# Substitutions in a minibinder against a halobacterial metal-binding protein

The target was a metal-binding protein from Halobacteria, or possibly one domain of it.

Target sequence: MKSQEHIHLHALLFEVRRELEQEGAVPPGAFDTYDEQPVRPTHIHKGKEAHKSGIKLLLKGIRRSIQKHPPPENAPPT

Starting minibinder sequence: QEKGSSKKLIKKFKKALKEVFEKIEKKVKKKLKSLGGPLSPSEIGDIVDDVIDEFVDEIIDALRAVLRA

The two are predicted to dock like this:
């Protein structure tokens, strides 16, 4: 049962990524590590650990997209 | 005309993710304050990413609770 829940969560996070991309919110390279590995939500025969790896990488990319940090508040050098 | 329930779930989930990441960031800032003062936002972000790596199971459990609510 946990493997199915991981698959479902993996798919939801992928859809969150798509929503962020449509909004133009995804910084360059935010999802490169996810894109370099082959596991996708549709791979329903793969186990919990494979989907968890994909979930982790999606979480990092989503964090980079929704926790936008403003440019550093550096005073100009004097 | 669309049934918006799937899109509404995605937007609720995105909001829940923002809250989870903010809570993690606050805990990291509190711990690092005891070590010697503020870090840059990018340094905090790198540490938060390391927390995601180590605590992915706990994050998953929190997110599953959002899906069941």
């Amino acid at each position: 049962m946990k493997s199915q829940e991981h698959i479902h969560l993996h798919a939801l996070l992928f859809e969150v990524r798509r929503e962020l991309e449509q909004e133009g919110a995804v910084p360059p390279g935010a999802f490169d590590t996810y894109d370099e590995q082959p596991v996708r939500p549709t791979h329903i025969h793969k186990g919990k650990e494979a989907h968890k790896s994909g979930i982790k990488l999606l979480l990092k990319g989503i964090r980079r997209s929704i926790q936008k940090h403003p440019p550093p508040e550096n005073a100009p050098p004097t | 005309q669309e049934k918006g329930s799937s899109k509404k779930l995605i937007k609720k989930f995105k909001k829940a993710l923002k809250e989870v990441f903010e809570k993690i960031e606050k805990k990291v800032k509190k711990k690092l304050k005891s070590l010697g003062g503020p870090l840059s936002p990018s340094e905090i972000g790198d540490i938060v990413d390391d927390v995601i790596d180590e605590f992915v199971d706990e994050i998953i459990d929190a997110l599953r609770a959002v899906l069941r609510a």

All structures and binding effects described here were predicted by computation, and none was measured.

Variant 1. The substitutions G45->N and R64->L were made in the binder's second helix. G45 had only grazed target R63, while binder R64 had formed a salt bridge with target E5. The variant came out ahead in the prediction and became the parent sequence. N45 hydrogen-bonded to target R63, and L64 rested against target E5. In the first helix, binder K14 gained a salt bridge to target E19, though some nonpolar contacts were lost. The new polar bonds may have outweighed the losses, but neither substitution could be credited separately.

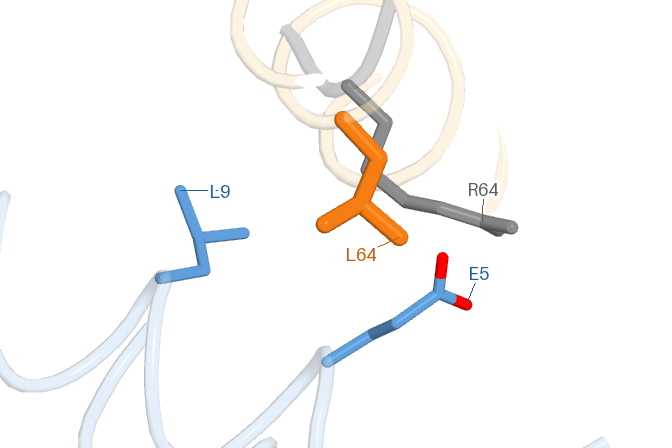
R64->L beside target E5 and L9, with the old side chain in gray, the new one in orange and target residues in blue. Here and below, any dashes link polar atoms that lie close in one sampled model; the text follows the consensus of the predictions, so the two can differ.

Variant 2. I10->M replaced a first-helix residue that had been in only slight contact with target L12, E15, V16 and E19. The modelled interface improved, and the substitution was carried forward. M10 settled against target E15 and V16, and binder L64 gained contact with target L9, although binder K14 lost its salt bridge to target E23. Methionine's long, flexible chain probably reached a surface that the branched isoleucine fitted less well.

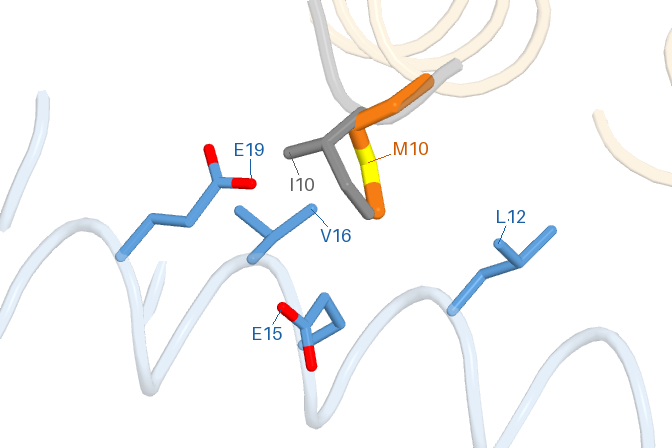
I10->M with target L12, E15, V16 and E19.

Variant 3. M10->V was combined with I60->A. M10 had lain against target E15 and V16, and I60, in the second helix, against target H6, L9, K52 and I55. This variant ranked lower than the parent sequence. V10 still met target E15 and V16 and also touched E19, but A60 merely brushed target L9. The space vacated by isoleucine was a plausible cause, though valine may have contributed.

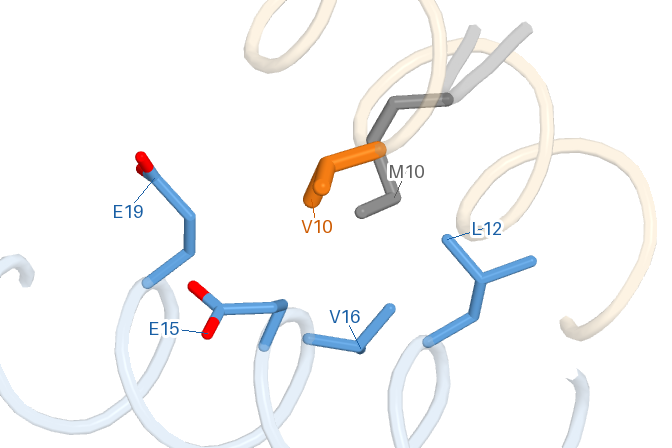
M10->V with target L12, E15, V16 and E19.

Variant 4. M10->V was next made alone, shortening the side chain that had covered target E15 and V16. The substitution was expected to hurt binding. V10 retained only target V16, while binder F13 lost contact with that residue and binder K14 exchanged target E19 for E23. With both valine and isoleucine faring worse than methionine, the position appeared to suit a longer, unbranched side chain.

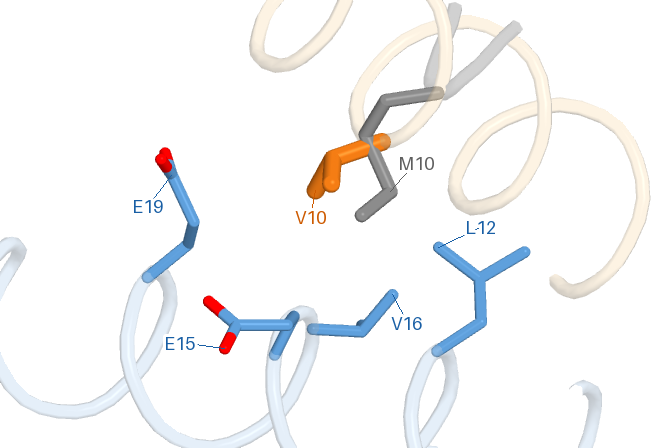
M10->V as a single substitution, with target L12, E15, V16 and E19.

Variant 5. F13->Q and D49->E altered one residue in each helix. F13 had sat on target L9, L12, L13 and V16, and D49 had touched target K60 and paired with target R64. The modelled interface deteriorated. E49 preserved the aspartate's contacts, whereas Q13 held only target L12. Replacing an aromatic ring with a polar amide on this hydrophobic patch was the likelier cause.

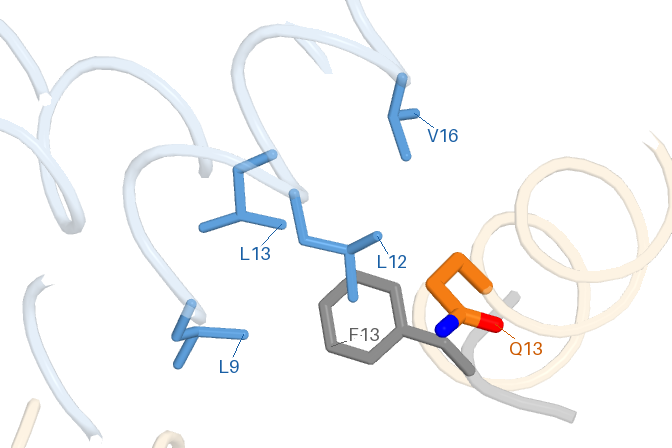
F13->Q with target L9, L12, L13 and V16.

Variant 6. K33->R changed a first-helix residue with no consistent target contact, and I60->S changed the one nestled among target H6, L9, K52 and I55. The pair came out behind in the prediction. R33 also made no lasting contact, and S60 only skimmed target H6, L9 and I55. Serine was presumably too small and polar to replace the isoleucine.

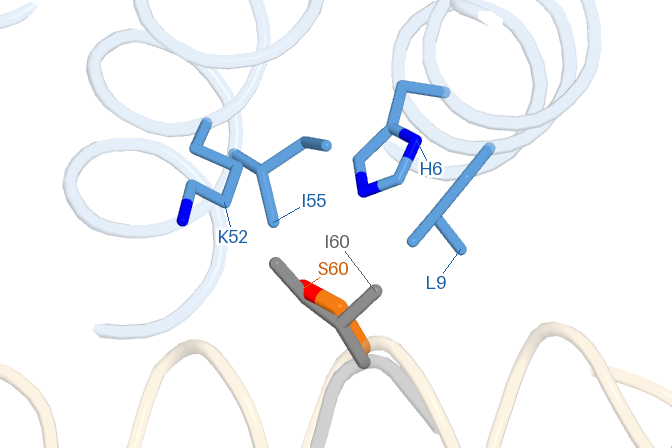
I60->S with target H6, L9, K52 and I55.

Variant 7. N45->M and L63->V both fell in the second helix, where N45 had hydrogen-bonded to target R63 and L63 had touched target L9. The variant ranked far lower than the parent sequence. M45 lay along target R63 and R64 without the hydrogen bond, and V63 still reached target L9. These modest changes did not explain so large a drop. Valine's weaker preference for helices was one possible factor.

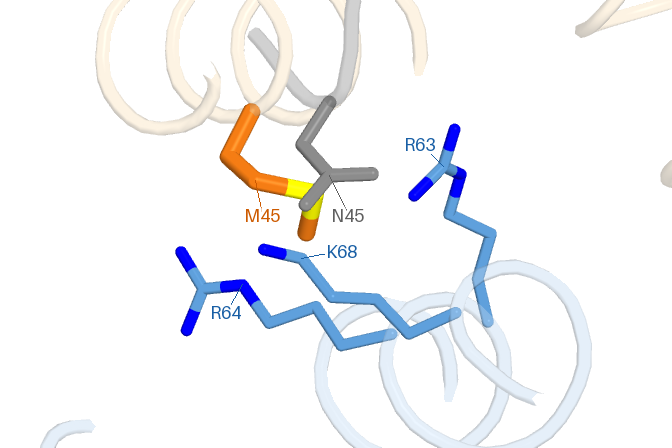
N45->M with target R63, R64 and K68.

Variant 8. I60->F and L64->F placed aromatic rings on successive turns of the second helix. I60 had contacted target H6, L9, K52 and I55, and L64 had contacted target E5 and L9. Together they were expected to hurt binding. The phenylalanines kept all those partners, and F64 added target H6, so lost contact was not the explanation. One or both rigid rings may have fitted less comfortably than the aliphatic chains.

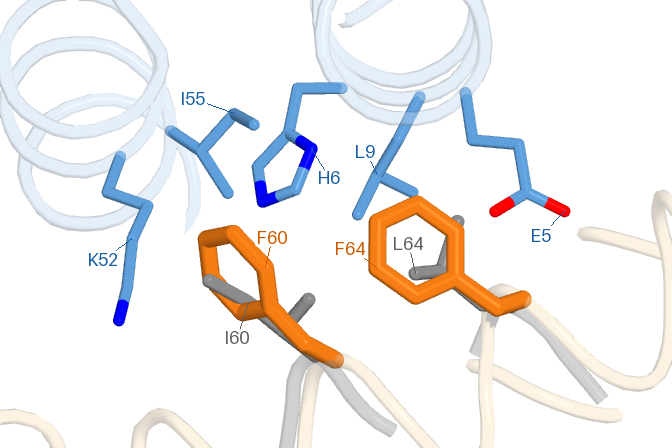
I60->F and L64->F with target E5, H6, L9, K52 and I55.

Variant 9. N45->Y replaced the asparagine that had hydrogen-bonded to target R63. The prediction was essentially unchanged, and the parent sequence was kept. Y45 lacked that bond and only grazed target K68. The bond therefore seemed dispensable, and its loss alone was unlikely to account for the large drop in variant 7.

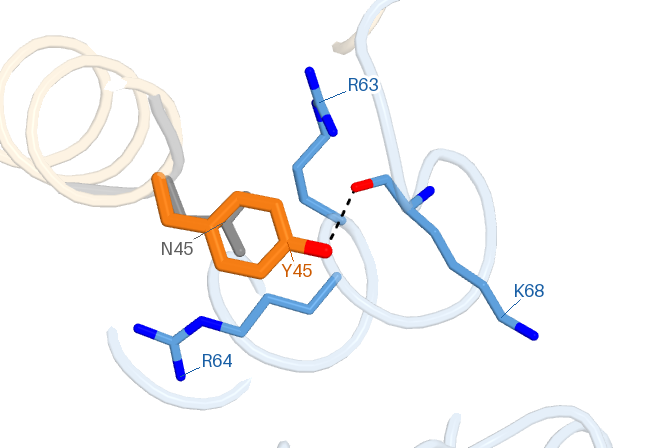
N45->Y with target R63, R64 and K68.

Variant 10. L9->E in the binder's first helix accompanied V48->A in its second. Binder L9 had made marginal contact with target H8, and V48 had leaned on target R63. The variant ranked higher and became the parent sequence. E9 hydrogen-bonded to target H8, A48 stayed against target R63, and binder E25 gained a salt bridge to that arginine. Glutamate plausibly offered the histidine a polar partner, and alanine may have made room for the salt bridge, but their contributions were not separated.

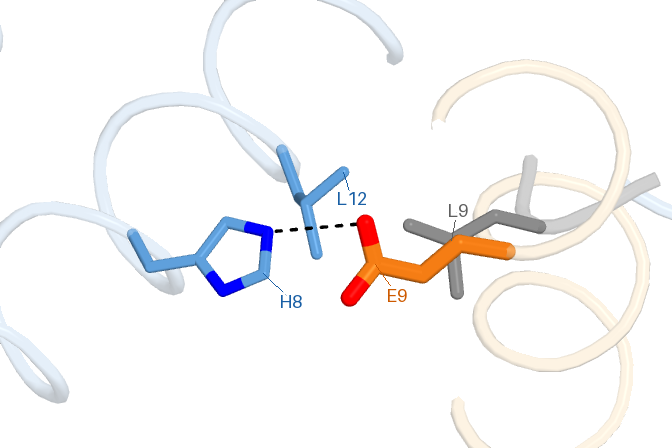
L9->E with target H8 and L12.

Variant 11. V56->Y enlarged a second-helix residue that had rested on target K52 and K56. In the prediction, it came out behind the parent sequence. Y56 kept both lysines and reached target I55, but binder D57 lost its salt bridge to target K52, and binder I60 lost contact with target H6 and K52. The bulky ring apparently gained its own contact at its neighbors' expense.

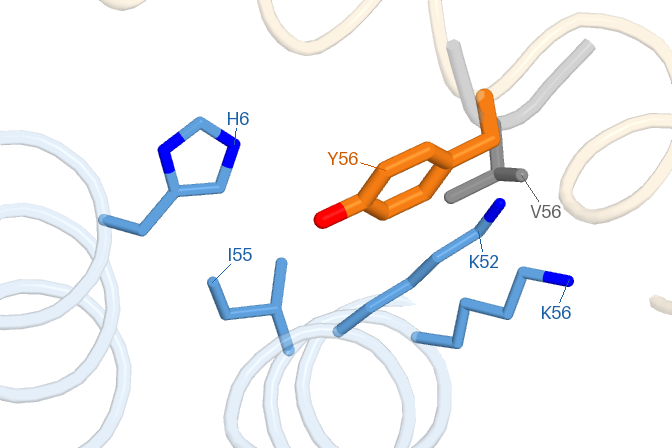
V56->Y with target H6, K52, I55 and K56.

Variant 12. S6->R changed a residue near the binder's N-terminus that had no persistent contact with the target. The variant ranked about level with the parent sequence and was not adopted. R6 found no steady partner either, suggesting that the position lay outside the interface.

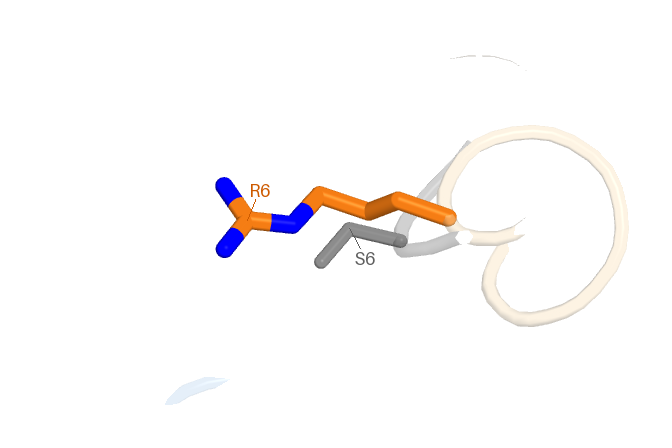
S6->R, with no target residue near enough to be drawn.

Variant 13. M10->V and I60->S were made together. In the current parent sequence, M10 had touched target L12 and E15, and I60 had touched target H6, L9, K52 and I55. The modelled interface deteriorated. V10 kept only target E15, and S60 made faint contact with target L9 and I55. Both helices thus lost nonpolar contact, in keeping with the earlier shortenings at these positions.

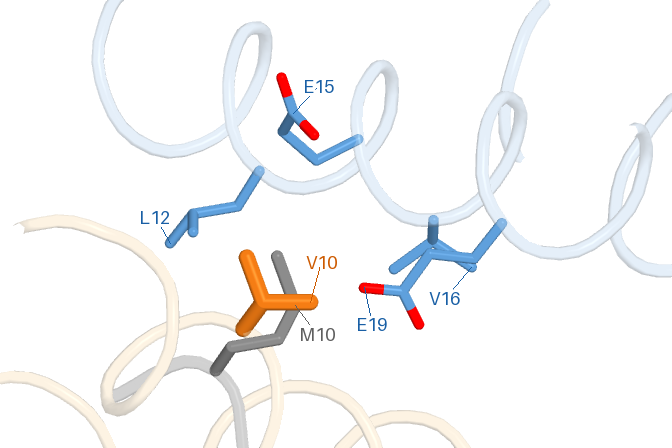
M10->V with target L12, E15, V16 and E19.

Variant 14. P41->S, near the start of the second helix, was paired with V56->Y. P41 had made no regular target contact, while V56 had lain against target K52 and K56. The combination ranked lower. S41 remained free of the target, and Y56 again reached target I55 while binder D57 and I60 lost the same contacts as in variant 11. The repetition pointed to crowding by the tyrosine.

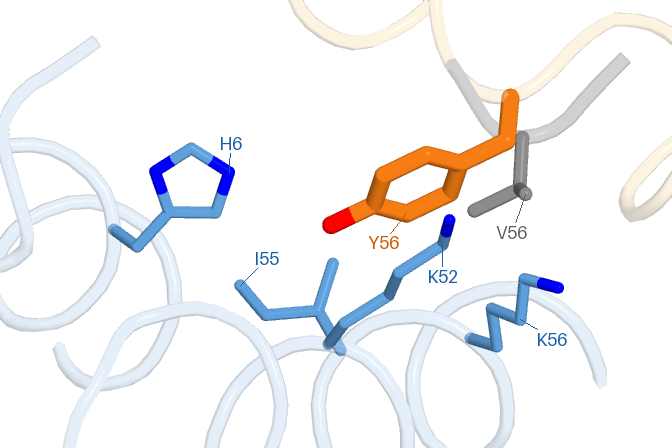
V56->Y with target H6, K52, I55 and K56.

Variant 15. I60->S and L67->A shortened two second-helix side chains. I60 had occupied the site formed by target H6, L9, K52 and I55, and L67 had covered target L12. These substitutions were expected to hurt binding. S60 scarcely reached target L9 and I55, and A67 only brushed target H8 and L12. Reduced hydrophobic burial was the likely reason, although the share due to alanine was unknown.

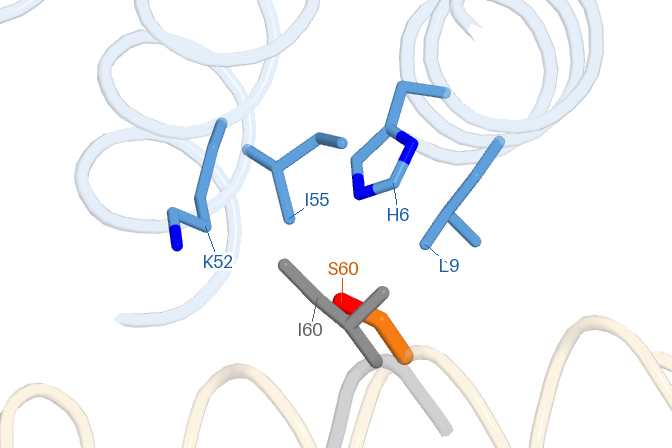
I60->S with target H6, L9, K52 and I55.

Variant 16. I24->L, in the first helix, was combined with L67->E. I24 had lightly touched target R63, and L67 had rested on target L12. The variant fell behind in the prediction. L24 had no steady target contact, while E67 touched target H8 and L12 and hydrogen-bonded to the histidine. That bond may not have repaid the cost of placing a charge against a leucine, though an effect of L24 could not be excluded.

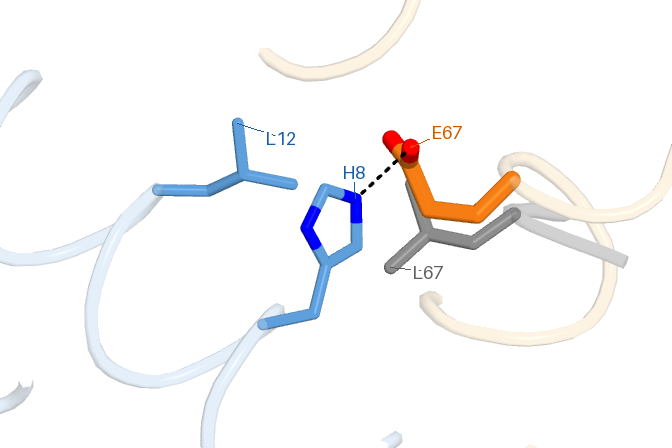
L67->E with target H8 and L12.

Variant 17. I47->V and D50->E were conservative substitutions at second-helix positions that had not consistently touched the target. The modelled interface neither improved nor deteriorated appreciably, so the parent sequence stood. V47 and E50 also stayed clear of the target, which probably explained the tolerance.

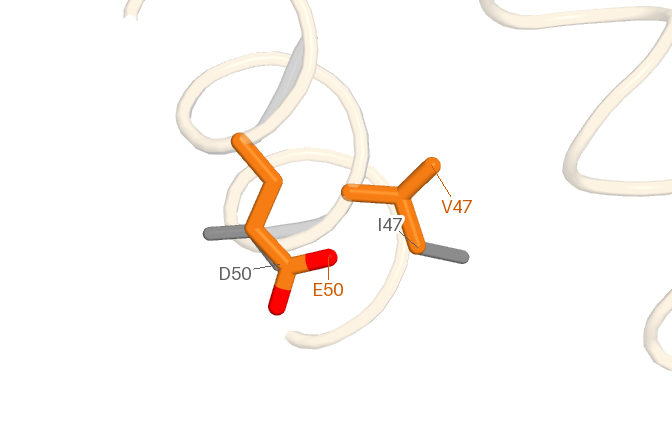
I47->V and D50->E, with no target residue near enough to be drawn.

Variant 18. E9->R and F13->W were made in the first helix. E9 had hydrogen-bonded to target H8, and F13 had covered target L9, L12, L13 and V16. The pair ranked below the parent sequence. R9 had no stable partner, whereas W13 kept the phenylalanine's contacts. The lost hydrogen bond was the more visible cause, but the larger indole may also have fitted poorly.

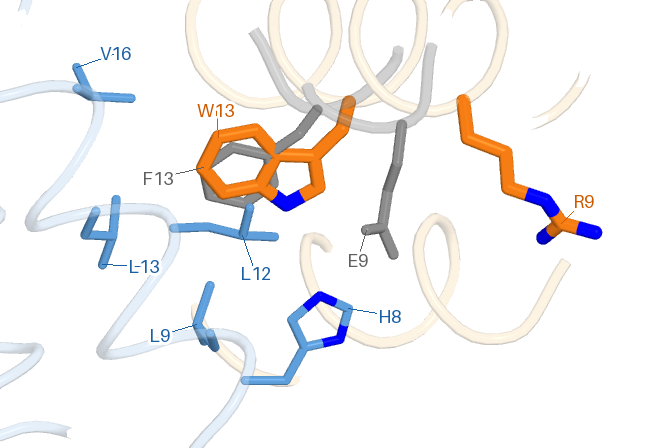
F13->W and E9->R with target H8, L9, L12, L13 and V16.

Variant 19. L17->E in the first helix was joined by R68->K at the end of the second. L17 had lain on target L13 and V16, and R68 had formed a salt bridge with target E5. The modelled interface deteriorated. K68 preserved the salt bridge, but E17 retained only target V16. A carboxylate on this hydrophobic patch was probably the main liability.

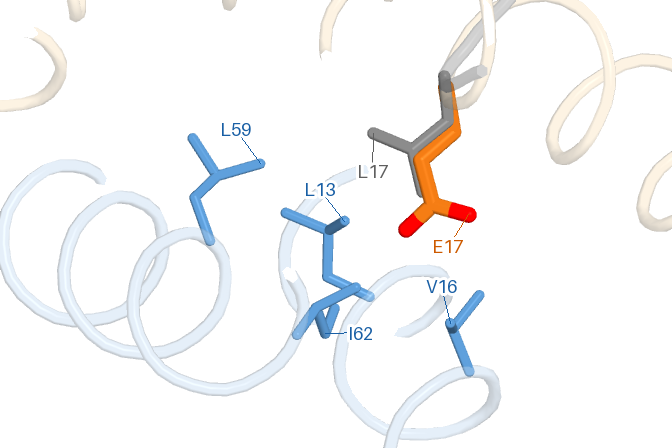
L17->E with target L13, V16, L59 and I62.

The best design overall was variant 10, which carried L9->E, I10->M, G45->N, V48->A and R64->L. It ranked far higher than the starting design, and its interface was predicted with confidence.

Final minibinder sequence: QEKGSSKKEMKKFKKALKEVFEKIEKKVKKKLKSLGGPLSPSEINDIADDVIDEFVDEIIDALLAVLRA

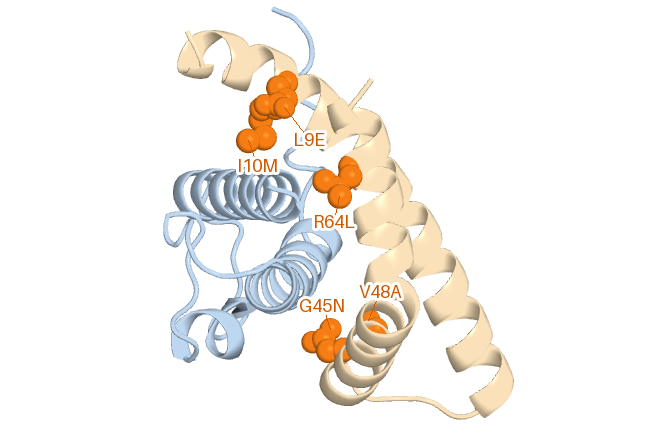
The final complex, with the target in pale blue, the binder in pale orange and the side chains that differ from the start as orange spheres.

The predictions favored a binder with well-fitted hydrophobic side chains along both helices. In the first, binder F13 and L17 covered the patch around target L13 and V16, and F21, never varied, met target L59, I62, R63 and I66. Position 10, by target L12 and E15, did better with methionine than with shorter branched residues. In the second helix, position 60 favored isoleucine against target H6, L9, K52 and I55, and position 56 favored the compact valine over tyrosine. Binder I52 lay against target L59 and nearby lysines, while leucines at 63, 64 and 67 covered target L9 and L12.

Around this core, the favored design offered complementary polar groups. Binder E9 bonded to target H8, and the acids E25, D49, D53 and D57 paired with target R63, R64, K56, K60 and K52. Binder K14 and R68 answered target E19 and E5. Most of these pairings were not tested individually. Position 45 accepted asparagine or tyrosine, and positions 6, 47 and 50 tolerated the substitutions tried.

The predictions argued against small residues at binder positions 10 and 60, polar or charged residues at 13, 17 and 67, and added aromatic bulk at 56 or at 60 and 64 together. The combination of methionine at 45 and valine at 63 was especially disfavored. Apart from valine at 10 and tyrosine at 56, these cautions rested on paired substitutions and were correspondingly less certain.